Side-chain changes in a nanobody against a DUF7689 domain

The target was a DUF7689 domain-containing protein from the Terrabacteria group.

Target sequence: MNGRLEYRKLLRFPNLENTEYEVTSEETVDYNCFAFVAGEEDCRWDPVDPDGYWPDGVPRELTLDAFIKAYQTIGYECCDNGEIEPGFQKIAIYTYNGEPQHAAIQEENGMWKSKLGDWEDIQHELKGLENPNYYGVVQQILKRPVNLLK

Starting nanobody, numbered sequentially along the chain: QVQLVESGGGLVQAGGSLRLSCAASGATSSLDEVTWFRQAPGKEREFVAAVLLGGGRTTYLPSVKGRFTISRDNAKNTVYLQMSSLKPEDTAVYYCGGLVLISGFAMSTKEYWGQGTQVTVSS

Computed backbone of the complex, before any changes:
Amino acid sequence: MNGRLEYRKLLRFPNLENTEYEVTSEETVDYNCFAFVAGEEDCRWDPVDPDGYWPDGVPRELTLDAFIKAYQTIGYECCDNGEIEPGFQKIAIYTYNGEPQHAAIQEENGMWKSKLGDWEDIQHELKGLENPNYYGVVQQILKRPVNLLK
Amino acid sequence: QVQLVESGGGLVQAGGSLRLSCAASGATSSLDEVTWFRQAPGKEREFVAAVLLGGGRTTYLPSVKGRFTISRDNAKNTVYLQMSSLKPEDTAVYYCGGLVLISGFAMSTKEYWGQGTQVTVSS
């Protein structure tokens, strides 16, 4: 891989041509973006697919509230911005028509990384993956304390 | 569950034109994107043009932009590649590929490919 998406993949992400990004993995179906931001690369977080992982006690619904609750089970709380905040790890949930369609996790340098469905992992700017007709827009930021003993 | 069949290839003189067709059949309601690729002997498969069927947004390989146009006819479930000002370096087998969203792009997708159609541009 040469760090660039194939031209056809750029069609879904109109902001990538004018923002910084780098492809950081091969394609894989082993995990989705929601699992990726939870630190999981061997399962899919999916509330609709009965074979997908979903935290116990959280409604199995494709809704922003259900996804917020899912990430709260691993220590996240709602946050009102995506700025670097020392001592905290941040993630973002993107929604289209009110439904979660993507998630990304913030890196120490203020860039973000995420999984593009069944495609590659990508490092990108927060709004670099917005598409009002597909992934939608960033709708919710969540943060949790960085655990130095982990 | 989606079948894609290309047609419209052939032999053409440099400077000429061809229109390729990619006819889709089967469970086409979940077909979200159609892409043309090409592969010349001894070379890697190369992206040519793509269209998102939901919004009609298109993109092109820079070397064909302005010469090739991708379009669609939803009534016929067909995507076209109009090729103009053809050059010998456009000689290749042209394939159409389709991306189907199974449970949304974030969750699951599937790609389908046609068998290809030969385009030969003679000087």

All structures and shifts in binding described here were computed, and none was checked by measurement.

The first candidate was E33W+T35D, in CDR1. Binder E33 had formed a salt bridge with target R12, and binder T35 had rested against target R8. Predicted binding was worse than for the starting design, which remained the incumbent, the best design so far. W33 lay against target R12 and hydrogen-bonded to target Y134, while D35 took over the salt bridge. Binder L52 lost target L11 and R12, perhaps because the bulky indole displaced it.

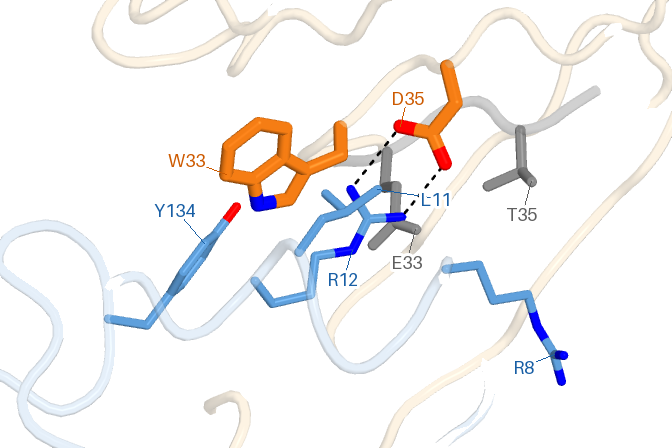
E33W+T35D is shown with old side chains in gray, new ones in orange, and target R8, L11, R12 and Y134 in blue. Dashes in these pictures mark polar contacts in a single prediction; the discussion ignores those that don't recur across predictions.

E33L+A50R replaced the same glutamate along with a CDR2 alanine that only grazed target R8 and L11. Its affinity was estimated to be far lower than the incumbent's. No reliable pose emerged, but removing an acid and adding a base beside target arginines plausibly turned attraction into repulsion.

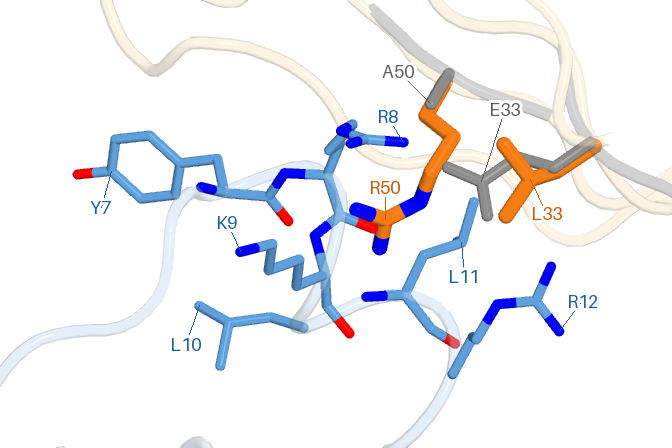
E33L+A50R is laid onto the earlier design's pose, beside target Y7 through R12.

A106S added a hydroxyl to a CDR3 residue that sat against target F34. In silico, affinity hardly moved, and the change was not kept. S106 only brushed target N32, Q101, G117 and D118. Binder M107 gained target R12, while binder T35 lost target R8 and binder T109 lost its backbone hydrogen bond to target D118. Serine was probably small enough to be tolerated.

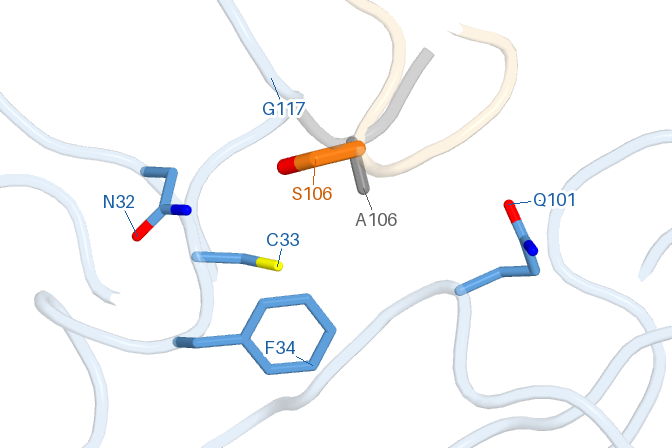
A106S is shown with target N32, C33, F34, Q101 and G117.

T109R altered a CDR3 threonine that had hydrogen bonds to target D118, including a backbone bond. Binding-wise, the candidate was predicted to be impaired. Its placement was uncertain; although arginine could in principle pair with D118, nearby target R12 may have repelled it.

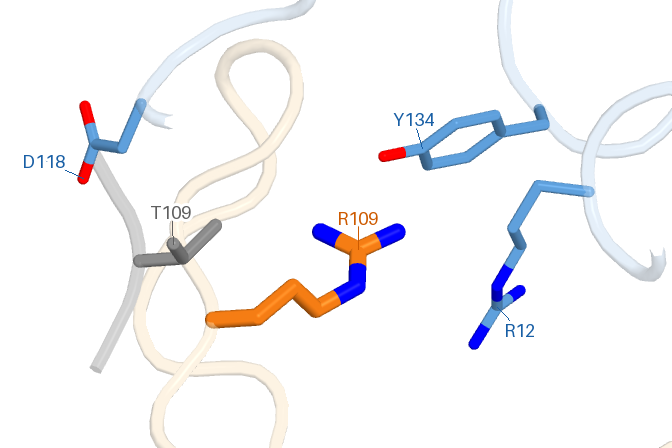
T109R is shown with target R12, D118 and Y134.

D32E+F105I involved two loops. Binder D32 had a salt bridge to target R12 and both touched and hydrogen-bonded to target Y134, while binder F105 lay among target R12, F13, L116, W119 and Y135. When both changes were made, predicted binding went down. No dependable pose was found. The longer acid may have fitted poorly, or isoleucine may have covered too little of the ring's former surface.

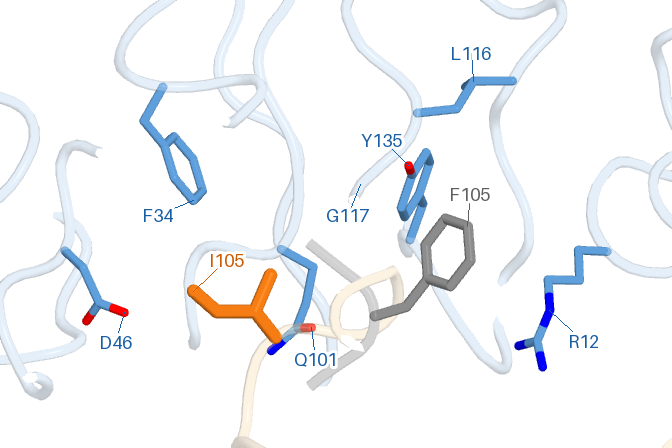
F105I is laid onto the earlier design's pose, near target R12, F34, L116 and Y135.

M107L changed a CDR3 methionine that contacted target F34 and D46. In terms of modelled binding, it left the nanobody on par with the incumbent, and it was not adopted. L107 instead met target R12 and W119, and binder F37 lost target R8. The exchange of one set of packing contacts for another apparently came out even.

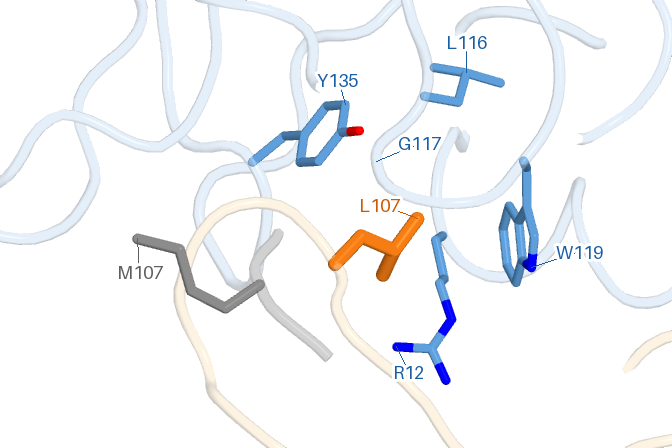
M107L is shown near target R12, W119 and Y135, with the old binder laid onto the new pose.

D32S+R57Y replaced the aspartate that engaged target R12 and Y134, together with a CDR2 arginine that hydrogen-bonded to the backbone of target L11 and leaned on L11 and P14. Against the incumbent, the prediction came back worse. The complex could not be modelled with confidence, and the loss of either charged side chain could have been responsible.

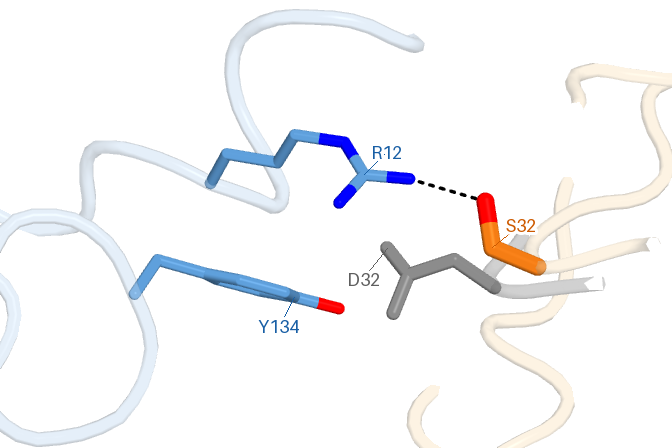
D32S is shown with target R12 and Y134.

A50W+L52A redistributed bulk within CDR2. Binder A50 had scarcely reached target R8 and L11, whereas binder L52 fitted against target L11, R12 and Y134. Estimated affinity was lower than the incumbent's. There was no trustworthy pose, but alanine may have left a gap, or tryptophan may have crowded the target helix.

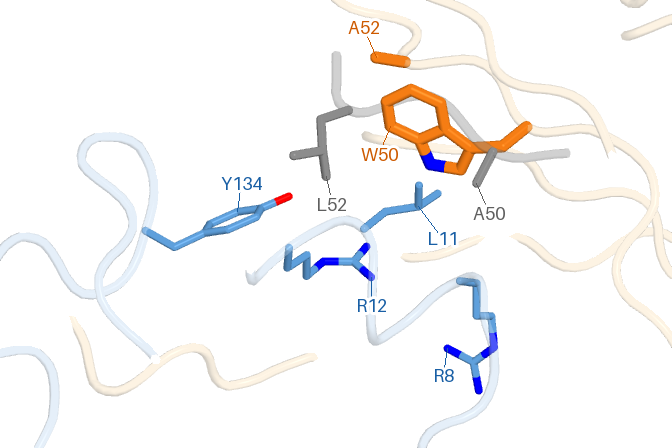
A50W+L52A is shown with target R8, L11, R12 and Y134.

L99E put an acid in place of a CDR3 leucine that touched target W119. In silico, it lowered affinity. E99 formed a salt bridge with target R8, and binder T59 and M107 gained target Y7 and R12, respectively. However, position 99 no longer packed against W119, and binder T109 lost its backbone bond to target D118. The new ion pair probably did not repay the lost hydrophobic contact and the cost of stripping water from a carboxylate.

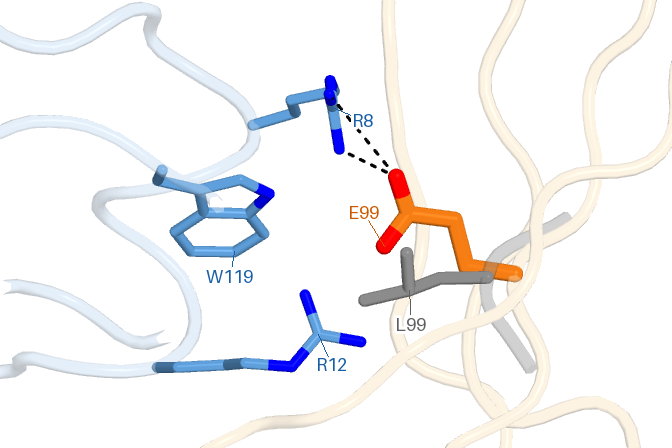
L99E is shown with target R8, R12 and W119.

T59W enlarged a CDR2 threonine that rested on target L11. Predicted binding was impaired. With no convincing pose to inspect, one could only suspect that tryptophan was too large for the space beside the target helix.

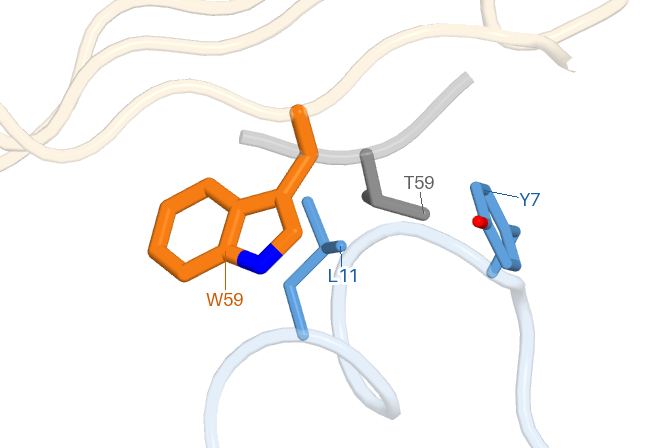
T59W is shown with target Y7 and L11.

R57F exchanged the binder arginine that had bonded to the backbone of target L11 and touched L11 and P14. With this change, computed binding went down. F57 made no lasting target contact, and binder L52 lost target R12, although binder E33 gained a salt bridge to target R8. The position seemed to need arginine's reach and hydrogen-bond donors, which a phenyl ring lacks.

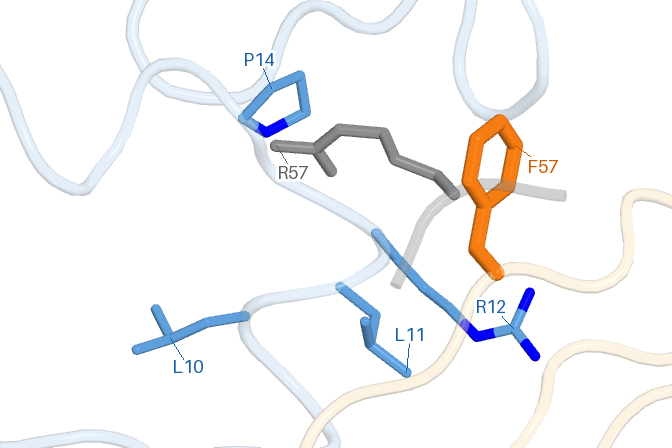
R57F is shown with target L10, L11, R12 and P14.

D32Q+T59K neutralized the acid facing target R12 and Y134 and replaced the threonine on target L11. The pair was predicted to make the binder inferior to the incumbent. K59 lay along target Y7 and L11 and formed a salt bridge with target E17, but Q32 barely reached its old partners. Binder T35 and P62 also lost target R8 and Y7, respectively. Weakened contacts at position 32 may have outweighed the lysine's gains, though neither change was tested alone.

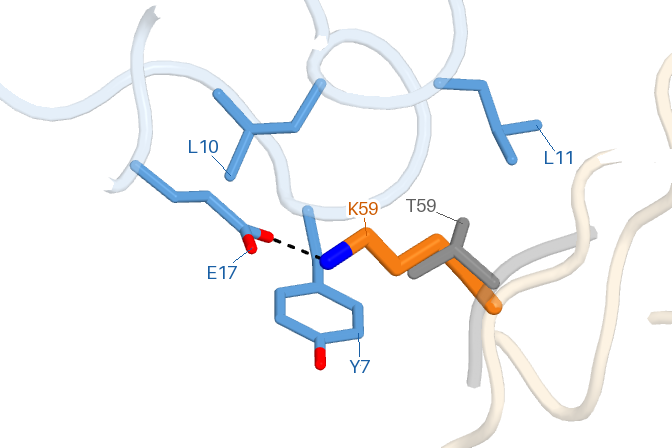
T59K is shown with target Y7, L10, L11 and E17.

A106S+T109F changed the alanine on target F34 and the threonine bonded to target D118. The prediction came back better, and this candidate became the incumbent. F109 settled against target R12 and W119, while S106 made only glancing contacts. Binder E33 and L99 both gained packing against target R8, with E33 adding a salt bridge to it. Since A106S alone had been neutral, the phenylalanine was the likelier cause, alone or together with the serine. An aromatic ring suits the flat faces of arginine and tryptophan.

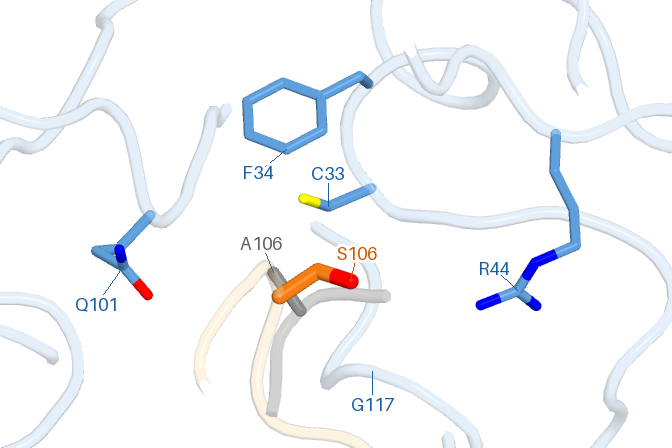
A106S is shown with target C33, F34, R44, Q101 and G117.

S106V replaced the new serine, which only skimmed target C33, F34, R44, Q101 and G117. Affinity was estimated to be far lower than the incumbent's. V106 touched target Q101 and made a backbone hydrogen bond with it, and binder F105 reached Q101 too. Elsewhere, binder D32 lost its packing against target Y134, as did binder E33 and L99 against target R8. The branched side chain may have levered the nanobody away from more valuable contacts.

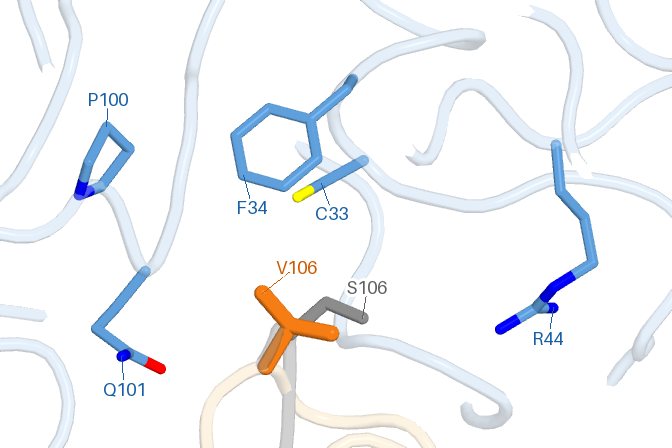
S106V is shown with target C33, F34, R44, P100 and Q101.

E33D shortened the binder acid that lay against target R8 and R12 and formed salt bridges with both. In silico, it raised affinity greatly, and it was carried forward. D33 kept the same partners and kinds of interaction, so the contacts did not explain the gain. Possibly the shorter, less flexible side chain held its charge in a better position between the arginines.

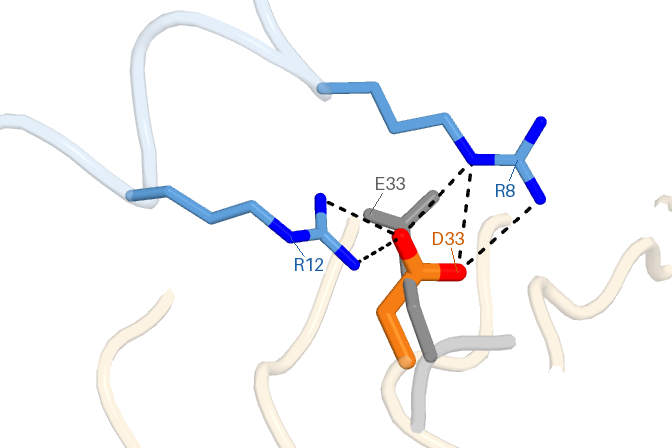
E33D is shown with target R8 and R12.

V51W+L52A changed a CDR2 valine that hardly reached target L11 and the leucine seated on target L11 and R12. Binding-wise, the candidate was predicted to be severely impaired, and its pose was unresolved. Both candidates containing L52A had fared poorly, suggesting that the leucine mattered, but each also introduced a tryptophan that could have done the damage.

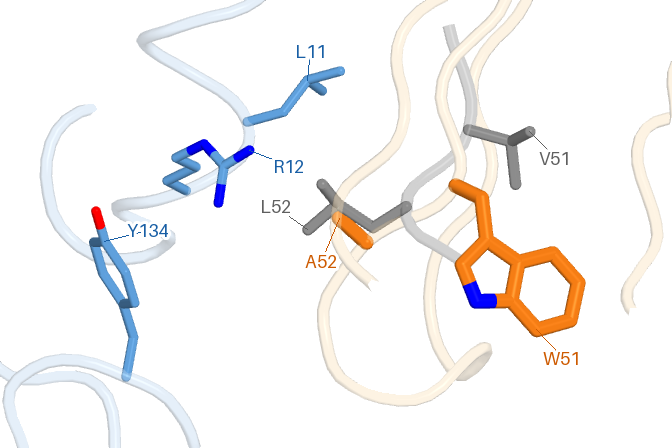
V51W+L52A is shown with target L11, R12 and Y134.

M107F replaced the binder methionine, which by then lay among target F13, W119, Y134 and Y135. In terms of predicted binding, the candidate was superior to the incumbent and succeeded it. F107 retained those neighbors and added target G117. A rigid ring probably filled this aromatic pocket better than a flexible aliphatic chain.

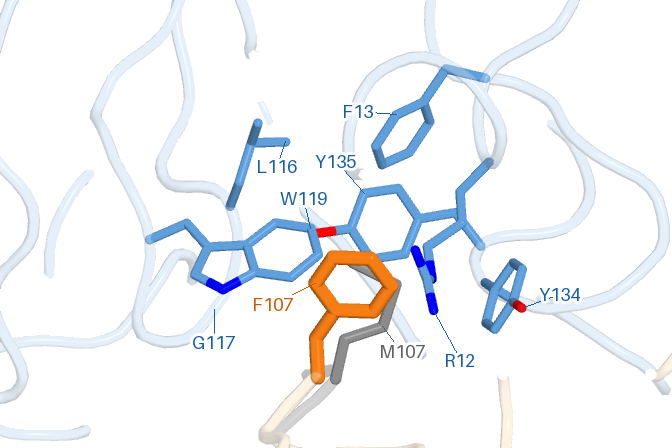
M107F is shown near target F13, G117, W119, Y134 and Y135.

The best design overall carried E33D+A106S+M107F+T109F. It was predicted to bind far better than the starting nanobody, and its interface was modelled with confidence.

Final sequence: QVQLVESGGGLVQAGGSLRLSCAASGATSSLDDVTWFRQAPGKEREFVAAVLLGGGRTTYLPSVKGRFTISRDNAKNTVYLQMSSLKPEDTAVYYCGGLVLISGFSFSFKEYWGQGTQVTVSS

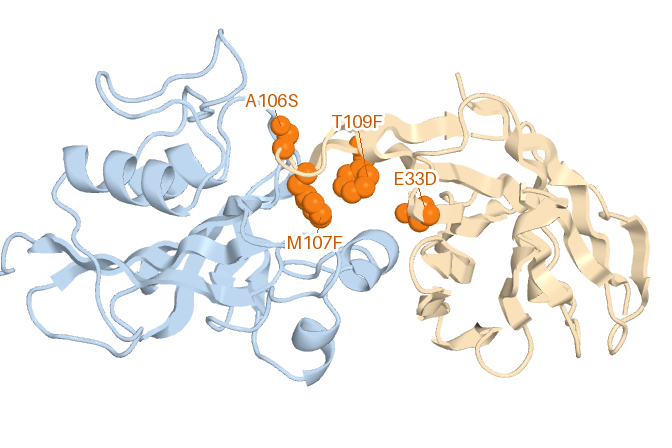
The final complex is shown with the target in pale blue, the binder in pale orange, and side chains that differ from the start as orange spheres.

The predictions favored a binder that surrounded target R8 and R12 with acids: binder D32 toward R12, binder E111 toward R8, and aspartate rather than glutamate at position 33, bridging both. They also favored aromatic CDR3 side chains, with binder F107 among target F13, W119, Y134 and Y135, and binder F109 against target R12 and W119. Binder F105 ended up against target F34, D46, L62 and F67. The preferred design kept leucines at 52 and 99 for hydrophobic packing, arginine at 57 to reach the target's L11 backbone and E17, and small residues at 50, 59 and 106.

The predictions disfavored arginine at binder positions 50 or 109, glutamate at 99, valine at 106, new aromatic bulk in CDR2, and loss of the acid at 32 or 33, although several of these were seen only in paired changes. A new salt bridge or hydrogen bond often failed to improve computed binding when established packing was lost alongside it.